# Tuning a nanobody against an M67 family metallopeptidase

The target is an M67 family metallopeptidase from Halodesulfurarchaeum sp., possibly a single domain of the full protein. The site combines a helix face with neighboring loops, mixing nonpolar patches with glutamates. All structures and binding effects here are computed predictions, not measurements.

Target sequence: MQLAASVRESIVEHALEAAPKEACGLLGGRTGPPATVQDSIRTPNVASTPTRRFEIDPEALLAGRETFIEKGVELIGFYHSHPNGPNEPSATDLDTARWTDTYTVIVSLSGSEPEIGAWLFTGEAFEPKQIAVQTKPTDGDST

Starting nanobody (VHH): EVQLVESGGGLVQAGGSLRLSCVASGIILSKVLVAWYRQPPGNERDWVATIAGSVTAYADSVKGRFTVSRDNAKNTLYLQMNSLEPEDTATYYCWDNKNDIWGQGTLVTVSS

Structure prediction before any mutation:
């Protein structure tokens, strides 16, 4: 998965700001290959226990998807943070996942530095994905 | 026992500067995520700045004016506050994410 550096910075900043609550939001881009995340949109966490769970506001989800369409990108996934857990899907994440063939980016704040993991939800499991952070946009694909 | 002790608050005129300190015991600050929060009078506690390893992040309202830093040898977190405004008046707290521990707070009053 290709991840724009500006998107990485934005989702890490959201995770830090929201702690000890879980941050969540939308990922916009292209499914690939390779999958490319080019944009993100923060969404409110409307879970009843936001320090232990996340729930994306359904209205914010619909509005964010429309925003991506206007920008010429697809809603390809979601992100959330684990303030006190690893950058891996929890049992709760697996039980509540509903969007087959979407990417999941998880930011862990449990260590000394923010750590990011990427996953593909297959409908039954999360498959780990390698992250390549792009520090600059390329003007072409010839290089 | 984990303890966080803030200091350096006081009365300062608008446009002035102040440096807050948070001394930690019972934890090693370089190994945890630590943050500054503030609570304005009669309001909720607001995030100000975080340091986590090599990463720093700031609330929009303080970007370019405030700097968070850490002295690992002294196990101390700092908040350098420049170009202070009356809206910066609050009790400032440091917070340790790992243990969910807050300091007692230090009051900053910015007069016009």
């Amino acid at each position: 998965m290709q991840l724009a550096a500006s998107v990485r910075e934005s989702i890490v900043e959201h995770a830090l700001e929201a702690a000890p609550k879980e941050a969540c939001g939308l990922l916009g881009g292209r499914t690939g290959p390779p999958a490319t995340v080019q944009d993100s949109i923060r969404t409110p966490n409307v879970a009843s226990t936001p320090t232990r769970r996340f729930e994306i506001d359904p209205e914010a989800l619909l509005a964010g998807r429309e925003t991506f369409i206007e920008k010429g990108v697809e809603l390809i996934g979601f992100y959330h943070s684990h303030p006190n857990g690893p950058n891996e899907p929890s049992a709760t994440d697996l039980d509540t996942a509903r969007w087959t063939d979407t990417y999941t980016v998880i930011v862990s704040l449990s260590g000394s530095e923010p750590e990011i993991g990427a996953w593909l939800f297959t409908g039954e499991a999360f498959e780990p994905k390698q992250i390549a952070v792009q520090t600059k946009p390329t003007d072409g694909d010839s290089t | 026992e984990v303890q966080l002790v803030e200091s350096g608050g006081g009365l300062v005129q608008a446009g002035g500067s102040l440096r807050l300190s948070c001394v930690a015991s019972g934890i090693i600050l370089s190994k945890v995520l630590v943050a500054w929060y503030r609570q304005p009078p009669g309001n909720e506690r607001d995030w100000v700045a975080t340091i986590a390893g090599s990463v720093t992040a700031y609330a929009d309202s303080v970007k370019g004016r405030f700097t968070v830093s850490r002295d690992n040898a002294k196990n101390t977190l700092y908040l350098q506050m420049n170009s202070l405004e009356p809206e910066d008046t609050a009790t400032y707290y440091c917070w340790d994410n790992k243990n969910d521990i807050w300091g007692q707070g230090t009051l900053v009053t910015v007069s016009s």

Numbering is sequential along each chain, not an antibody scheme. Initially, the binder's CDR2 lies against target L16 and the S112 to P114 loop. Its CDR3 meets target A19, P20, P83 and L109, while framework W47 and K63 reach target E17 and E13.

Every substitution is in the binder. Each design is built on, and compared with, the best so far: the incumbent.

## Design 1: V32I and V55T

V32 in CDR1 grazes target S112, and V55 in CDR2 rests on target P114. Here V32I with V55T lowers predicted binding. The complex has no reliable pose, so neither the added bulk at 32 nor the hydroxyl at 55 can be singled out. The starting design stays.

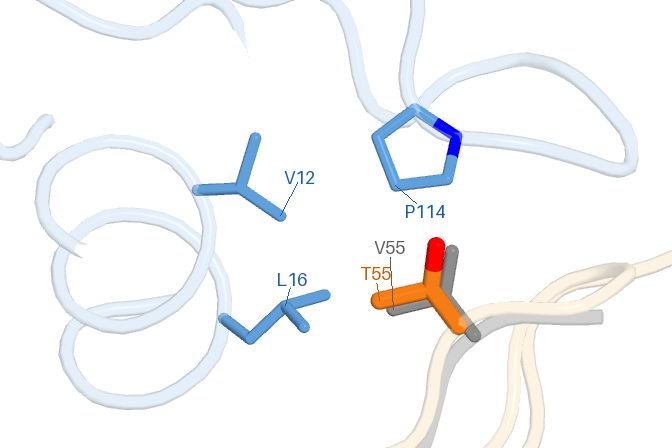
V55T with target V12, L16 and P114; close-ups show the old side chain in gray, the new in orange and target residues in blue. Only one of the repeated predictions is pictured each time, with dashes for its possible hydrogen bonds; the text goes by what most predictions agree on, which may be fewer bonds.

## Design 2: A52R

A52 in CDR2 sets its methyl group against target P114. The A52R change hurts predicted binding and is dropped. The binder's placement becomes uncertain. One possibility is that a charged group is costly to bury beside a nonpolar proline ring.

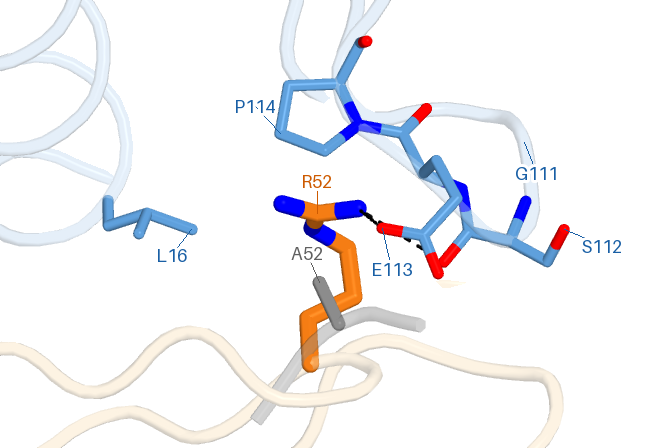
A52R with target L16 and G111 through P114.

## Design 3: G53D

G53 in CDR2 makes a backbone-to-backbone hydrogen bond with target S112. Swap in G53D and the binder ends up weaker in the prediction, so glycine stays. No dependable pose emerges. Aspartate may restrict a backbone that needs glycine's freedom, or bring negative charge too near target E113.

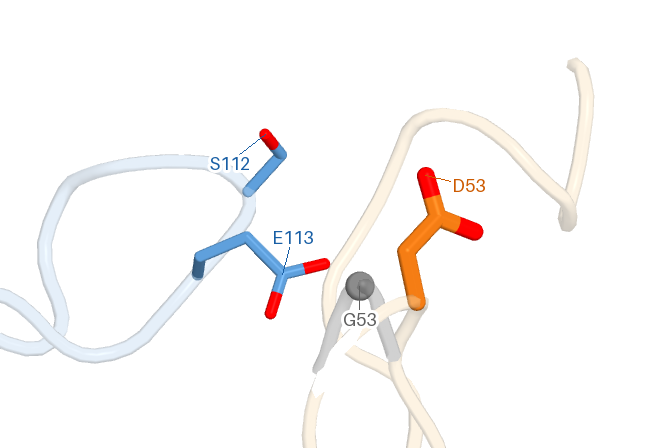
G53D with target S112 and E113.

## Design 4: A57K and Y58N

In CDR2, A57 brushes target L16 and Y58 brushes target E13. Here A57K with Y58N lowers modelled binding, and both are discarded. Lysine might seem suited to an acidic helix, but the pose is too uncertain to show a salt bridge or reveal which substitution is responsible.

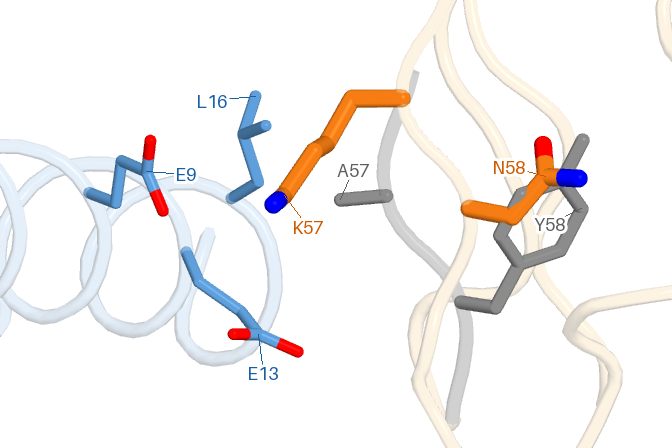
A57K and Y58N with target E9, E13 and L16.

## Design 5: V32T and N97L

V32 grazes target S112, while N97 in CDR3 hydrogen-bonds to the backbone of target P83 and L109. The combined V32T and N97L change greatly helps predicted binding, giving a new incumbent.

L97 packs against target P20, T32 makes no consistent contact, and binder A57 settles onto target E13 and L16. Covering a proline with a nonpolar side chain may be worth more than asparagine's hydrogen bonds, which compete with water. Still, the two substitutions arrive together and share the credit.

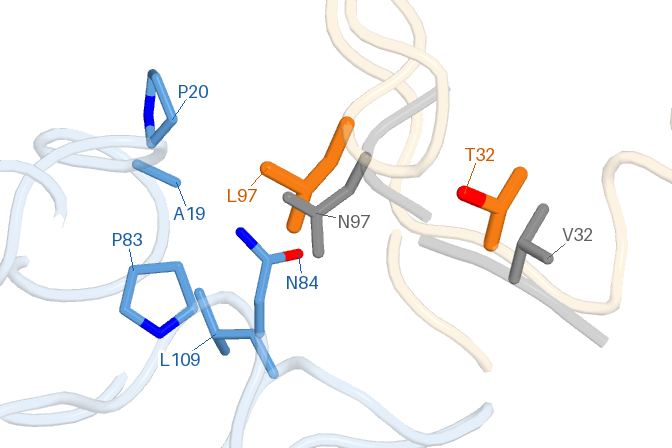
N97L, made alongside V32T, with target A19, P20, P83, N84 and L109.

## Design 6: S54L and Y58K

S54 in CDR2 hydrogen-bonds to target E113 through both backbone and side chain; Y58 only skims target E13. Swap in S54L and Y58K and the binder ends up far weaker in the model, so neither is kept. There is no trustworthy pose. Leucine cannot replace serine's hydroxyl, a plausible cost, though Y58K may contribute too.

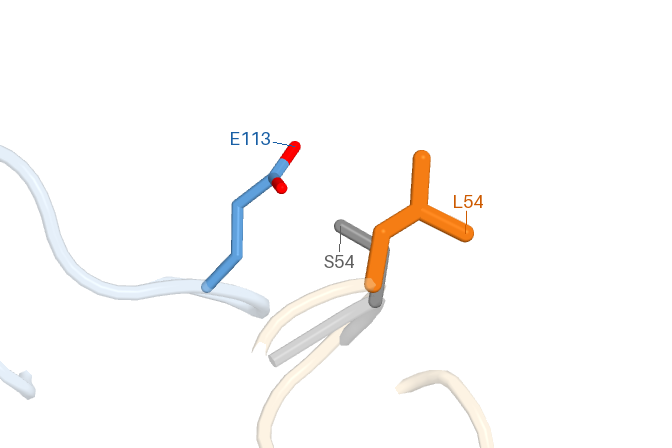
S54L with target E113.

## Design 7: S30I and S54T

S30 in CDR1 lightly touches target S112, and S54 holds target E113. Here S30I with S54T lowers predicted binding, leaving the incumbent in place.

T54 keeps both kinds of hydrogen bond, I30 still only grazes target S112, and binder L97 gains packing on target L109. These contacts do not explain the decline.

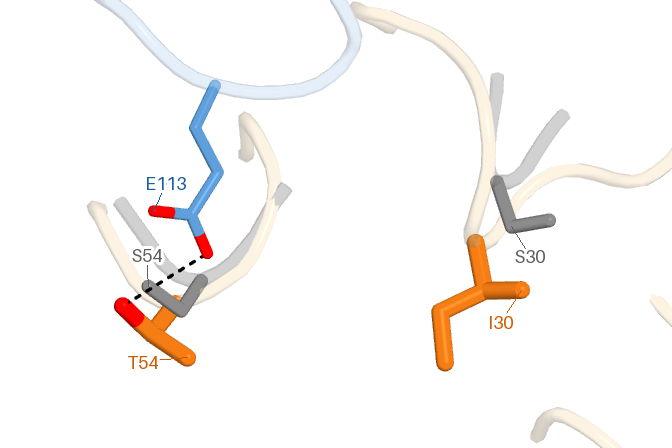
S54T, made alongside S30I, with target E113.

## Design 8: W95F

W95 in CDR3 lies against target A19 and P20. The W95F change badly hurts predicted binding and is rejected.

F95 has no lasting contact, and binder L33 and A57 both lose their packing on target L16. The smaller ring apparently cannot span the distance that tryptophan does, and the neighboring interface seems to loosen with it.

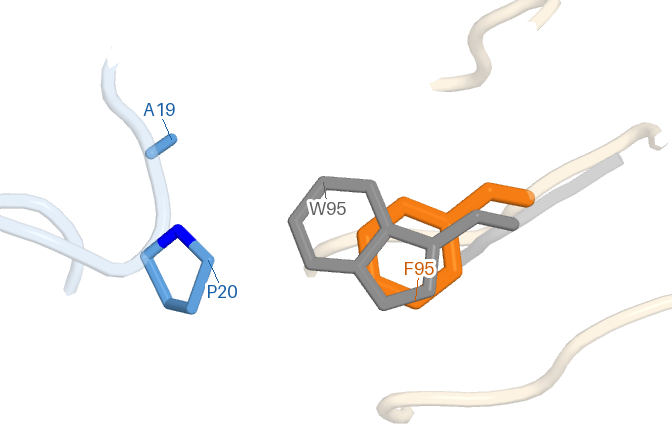
W95F with target A19 and P20.

## Design 9: S30T and V55N

S30 sits at the fringe by target S112, while V55 packs on target P114. Swap in S30T and V55N and the expected result is a much weaker binder, so the incumbent stays. No clear pose forms. Asparagine may fit the proline less well than a compact, beta-branched residue, but S30T could also matter.

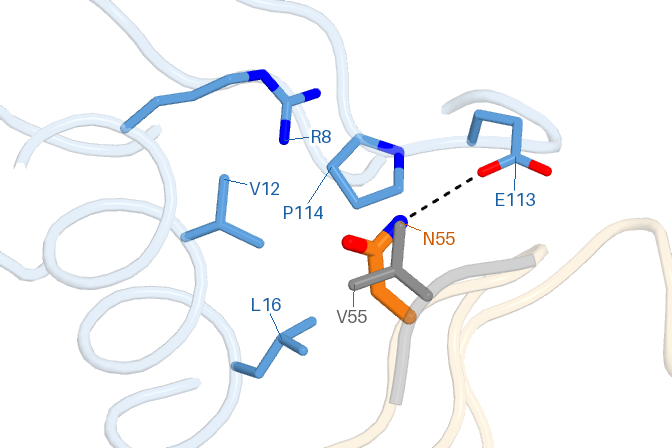
V55N with target R8, V12, L16, E113 and P114.

## Design 10: G53V and L97F

G53 pairs with the backbone of target S112, and L97 covers target P20. Here G53V with L97F sharply lowers computed binding, and both are dropped. The model cannot place the binder reliably. A second setback after replacing G53 suggests that it tolerates side chains poorly, although F97 may also crowd the interface.

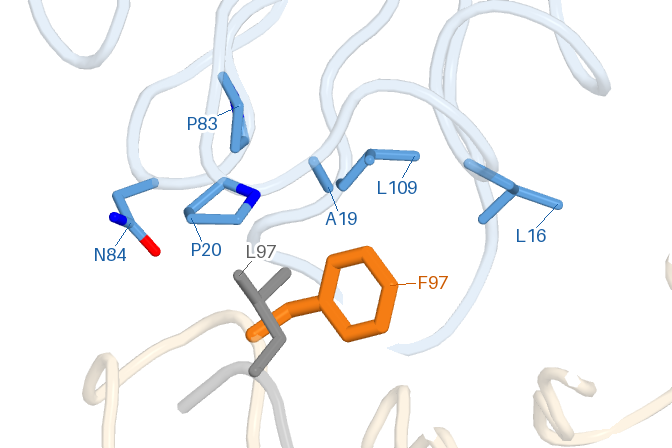
L97F with target L16, A19, P20, P83, N84 and L109.

## Design 11: V55T and L97V

V55 rests on target P114 and L97 on target P20. The paired V55T and L97V change helps predicted binding, and this design becomes the incumbent.

T55 keeps the proline contact and adds a hydrogen bond to target E113, while V97 packs on both target A19 and P20. In exchange, binder L33 loses packing on target L16 and L109, and binder W95 on target A19. Threonine offers valine's shape plus a hydroxyl, which plausibly suits a proline beside a glutamate. However, V55T is also part of the setback in design 1, so any benefit may depend on its companions.

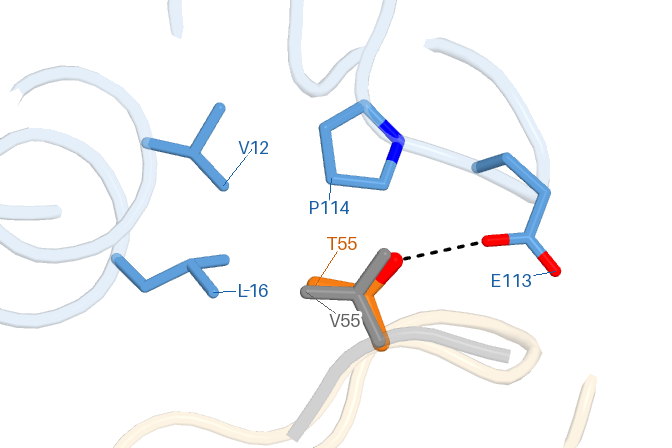
V55T with target V12, L16, E113 and P114.

## Design 12: T50Y and K98T

T50 in CDR2 packs against target L16, and K98 in CDR3 hydrogen-bonds to the backbone of target S110. Swap in T50Y and K98T and the binder is predicted to end up far weaker; neither carries forward. The pose is unresolved. Tyrosine could crowd the helix, threonine could fall short of the loop, or both.

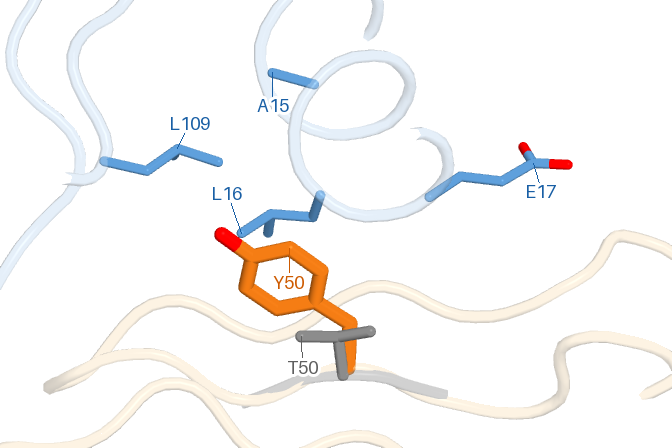
T50Y, with the variant laid onto the earlier design's pose, beside target A15, L16, E17 and L109.

## Design 13: A57Y

A57 nestles against target E13 and L16. Here A57Y greatly lowers modelled binding, so alanine stays.

Y57 hydrogen-bonds to target R8 and packs on target V12 and L16, but the whole binder shifts. Binder Y37 and W47 pick up target L16, and A52 slides from target P114 to E113. Binder G53 and S54 lose their backbone hydrogen bonds to target S112 and E113. The large ring seems to buy helix contacts at the expense of CDR2's hold on the loop.

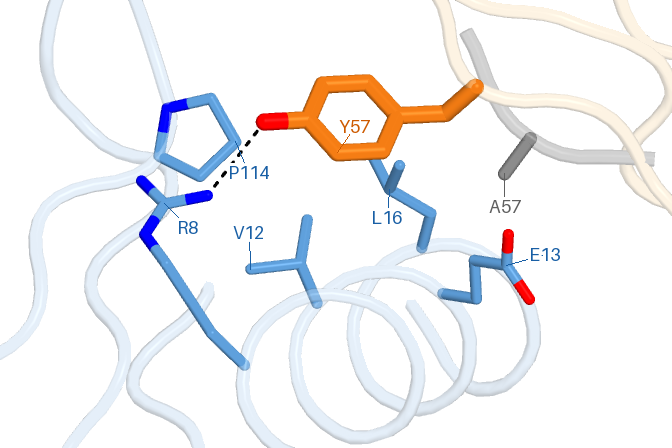
A57Y with target R8, V12, E13, L16 and P114.

## Design 14: L33I and T55V

L33 in CDR1 lightly touches target L16, A19 and L109, while T55 engages target E113 and P114. The joint L33I and T55V change strongly hurts predicted binding and is discarded.

V55 keeps the proline contact but cannot hydrogen-bond to the glutamate. I33 packs on target L109 and binder W95 regains target A19, yet binder A57 and V97 lose packing on target L16 and P20, respectively. The missing hydroxyl may matter, as may repacking around I33.

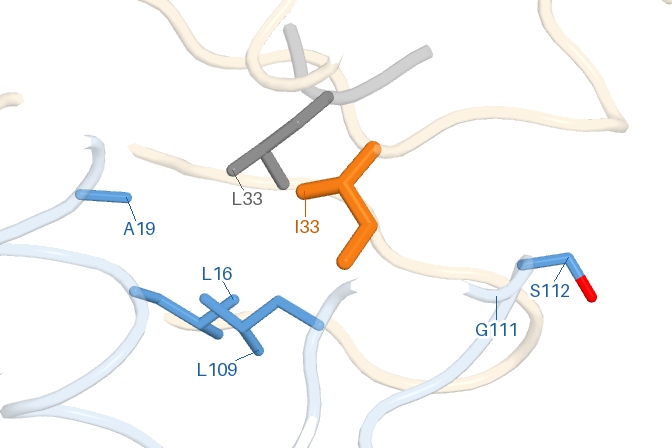
L33I with target L16, A19, L109, G111 and S112.

## Design 15: A52L

A52 packs only on target P114. Swap in A52L and the binder ends up stronger in the prediction, making it the incumbent.

L52 reaches target L109, S112 and E113 as well as P114. As the sole substitution, it earns the credit, probably by filling space along the loop that alanine leaves empty, without burying a charge.

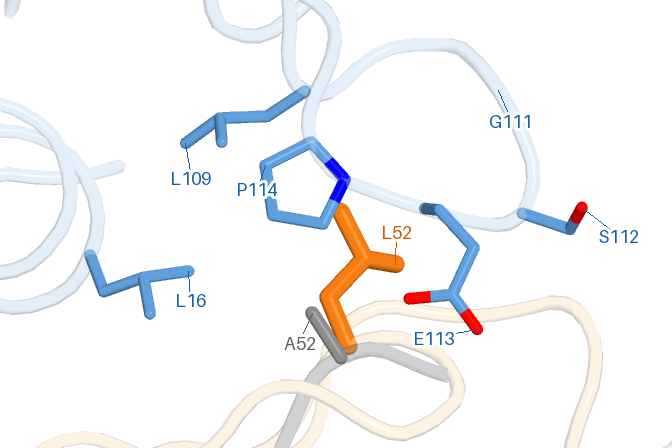
A52L with target L16, L109 and G111 through P114.

## Design 16: I28L and V97L

I28 in CDR1 has no regular target contact, while V97 packs on target A19 and P20. Here I28L with V97L keeps predicted binding about steady, so the incumbent is retained.

L28 stays off the target, and L97 packs on target P20 and P83. Binder L33 and L52 gain packing on target L109 and L16, respectively, and Y37 bonds to the backbone of target A19. Binder D60 no longer sits close to the like-charged target E13. Meanwhile, hydrogen bonds from binder T55 to target E113 and from binder K98 to the target L109 backbone disappear. Gains and losses appear to cancel.

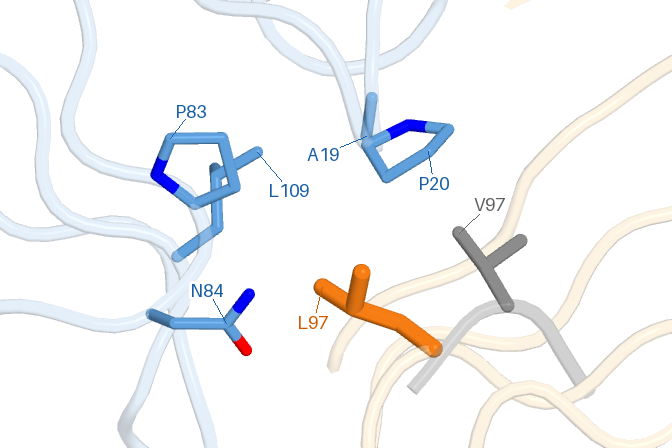
V97L with target A19, P20, P83, N84 and L109.

## Design 17: L52R

L52 lies against target L109, S112, E113 and P114. The L52R change severely hurts predicted binding, so leucine stays.

R52 hydrogen-bonds to the backbone of target L109, S110 and G111 and still packs along S112 to P114, but it loses the packing on L109. Those bonds probably fail to repay the cost of stripping water from its charge, consistent with design 2.

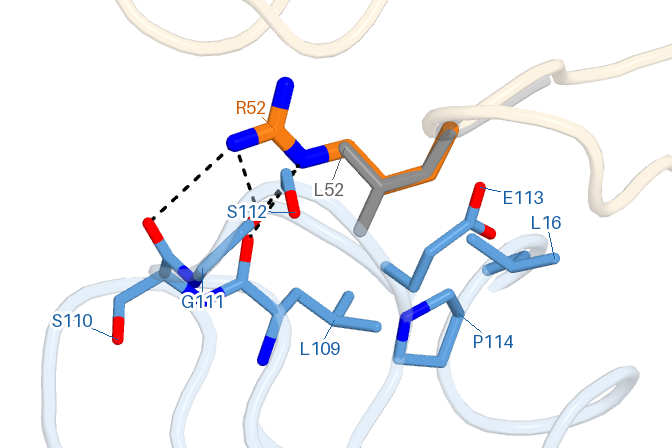
L52R with target L16 and L109 through P114.

## What this target wants from a binder

Design 15 is the best overall, carrying V32T, A52L, V55T and N97V relative to the start. Its predicted binding is far better than the starting nanobody's, with a confidently modelled interface.

Final sequence: EVQLVESGGGLVQAGGSLRLSCVASGIILSKTLVAWYRQPPGNERDWVATILGSTTAYADSVKGRFTVSRDNAKNTLYLQMNSLEPEDTATYYCWDVKNDIWGQGTLVTVSS

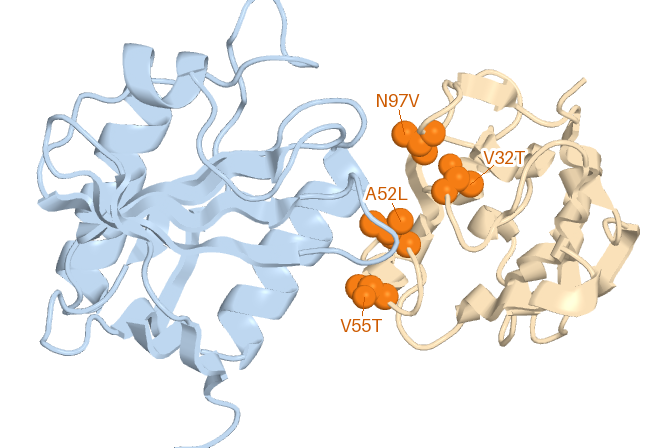
The final complex, with the target in pale blue, the binder in pale orange and side chains that differ from the start as orange spheres.

The predictions favor a CDR2 fitted closely to the target's L109 to P114 loop: leucine at binder position 52 for packing, glycine at 53 for the backbone pairing, and small hydroxyl residues, S54 and T55, facing target E113. Binder K98 bonds to the same loop's backbone. Support for S54, T55 and K98 comes from contacts and paired substitutions, so it is less direct.

At target A19 and P20, the models favor tryptophan at binder position 95 and an aliphatic residue, valine or leucine, at 97. Along the helix, compact binder T50 and A57 sit on target L16, W47 packs on target E17, and K63 forms a salt bridge with target E13. Binder D60 remains near that glutamate, a possible repulsion that no substitution tests.

The predictions argue against arginine at binder position 52, a side chain at 53, a large ring at 57 and a smaller ring at 95. Above all, they disfavor new contacts that come at the cost of CDR2's grip on the target loop.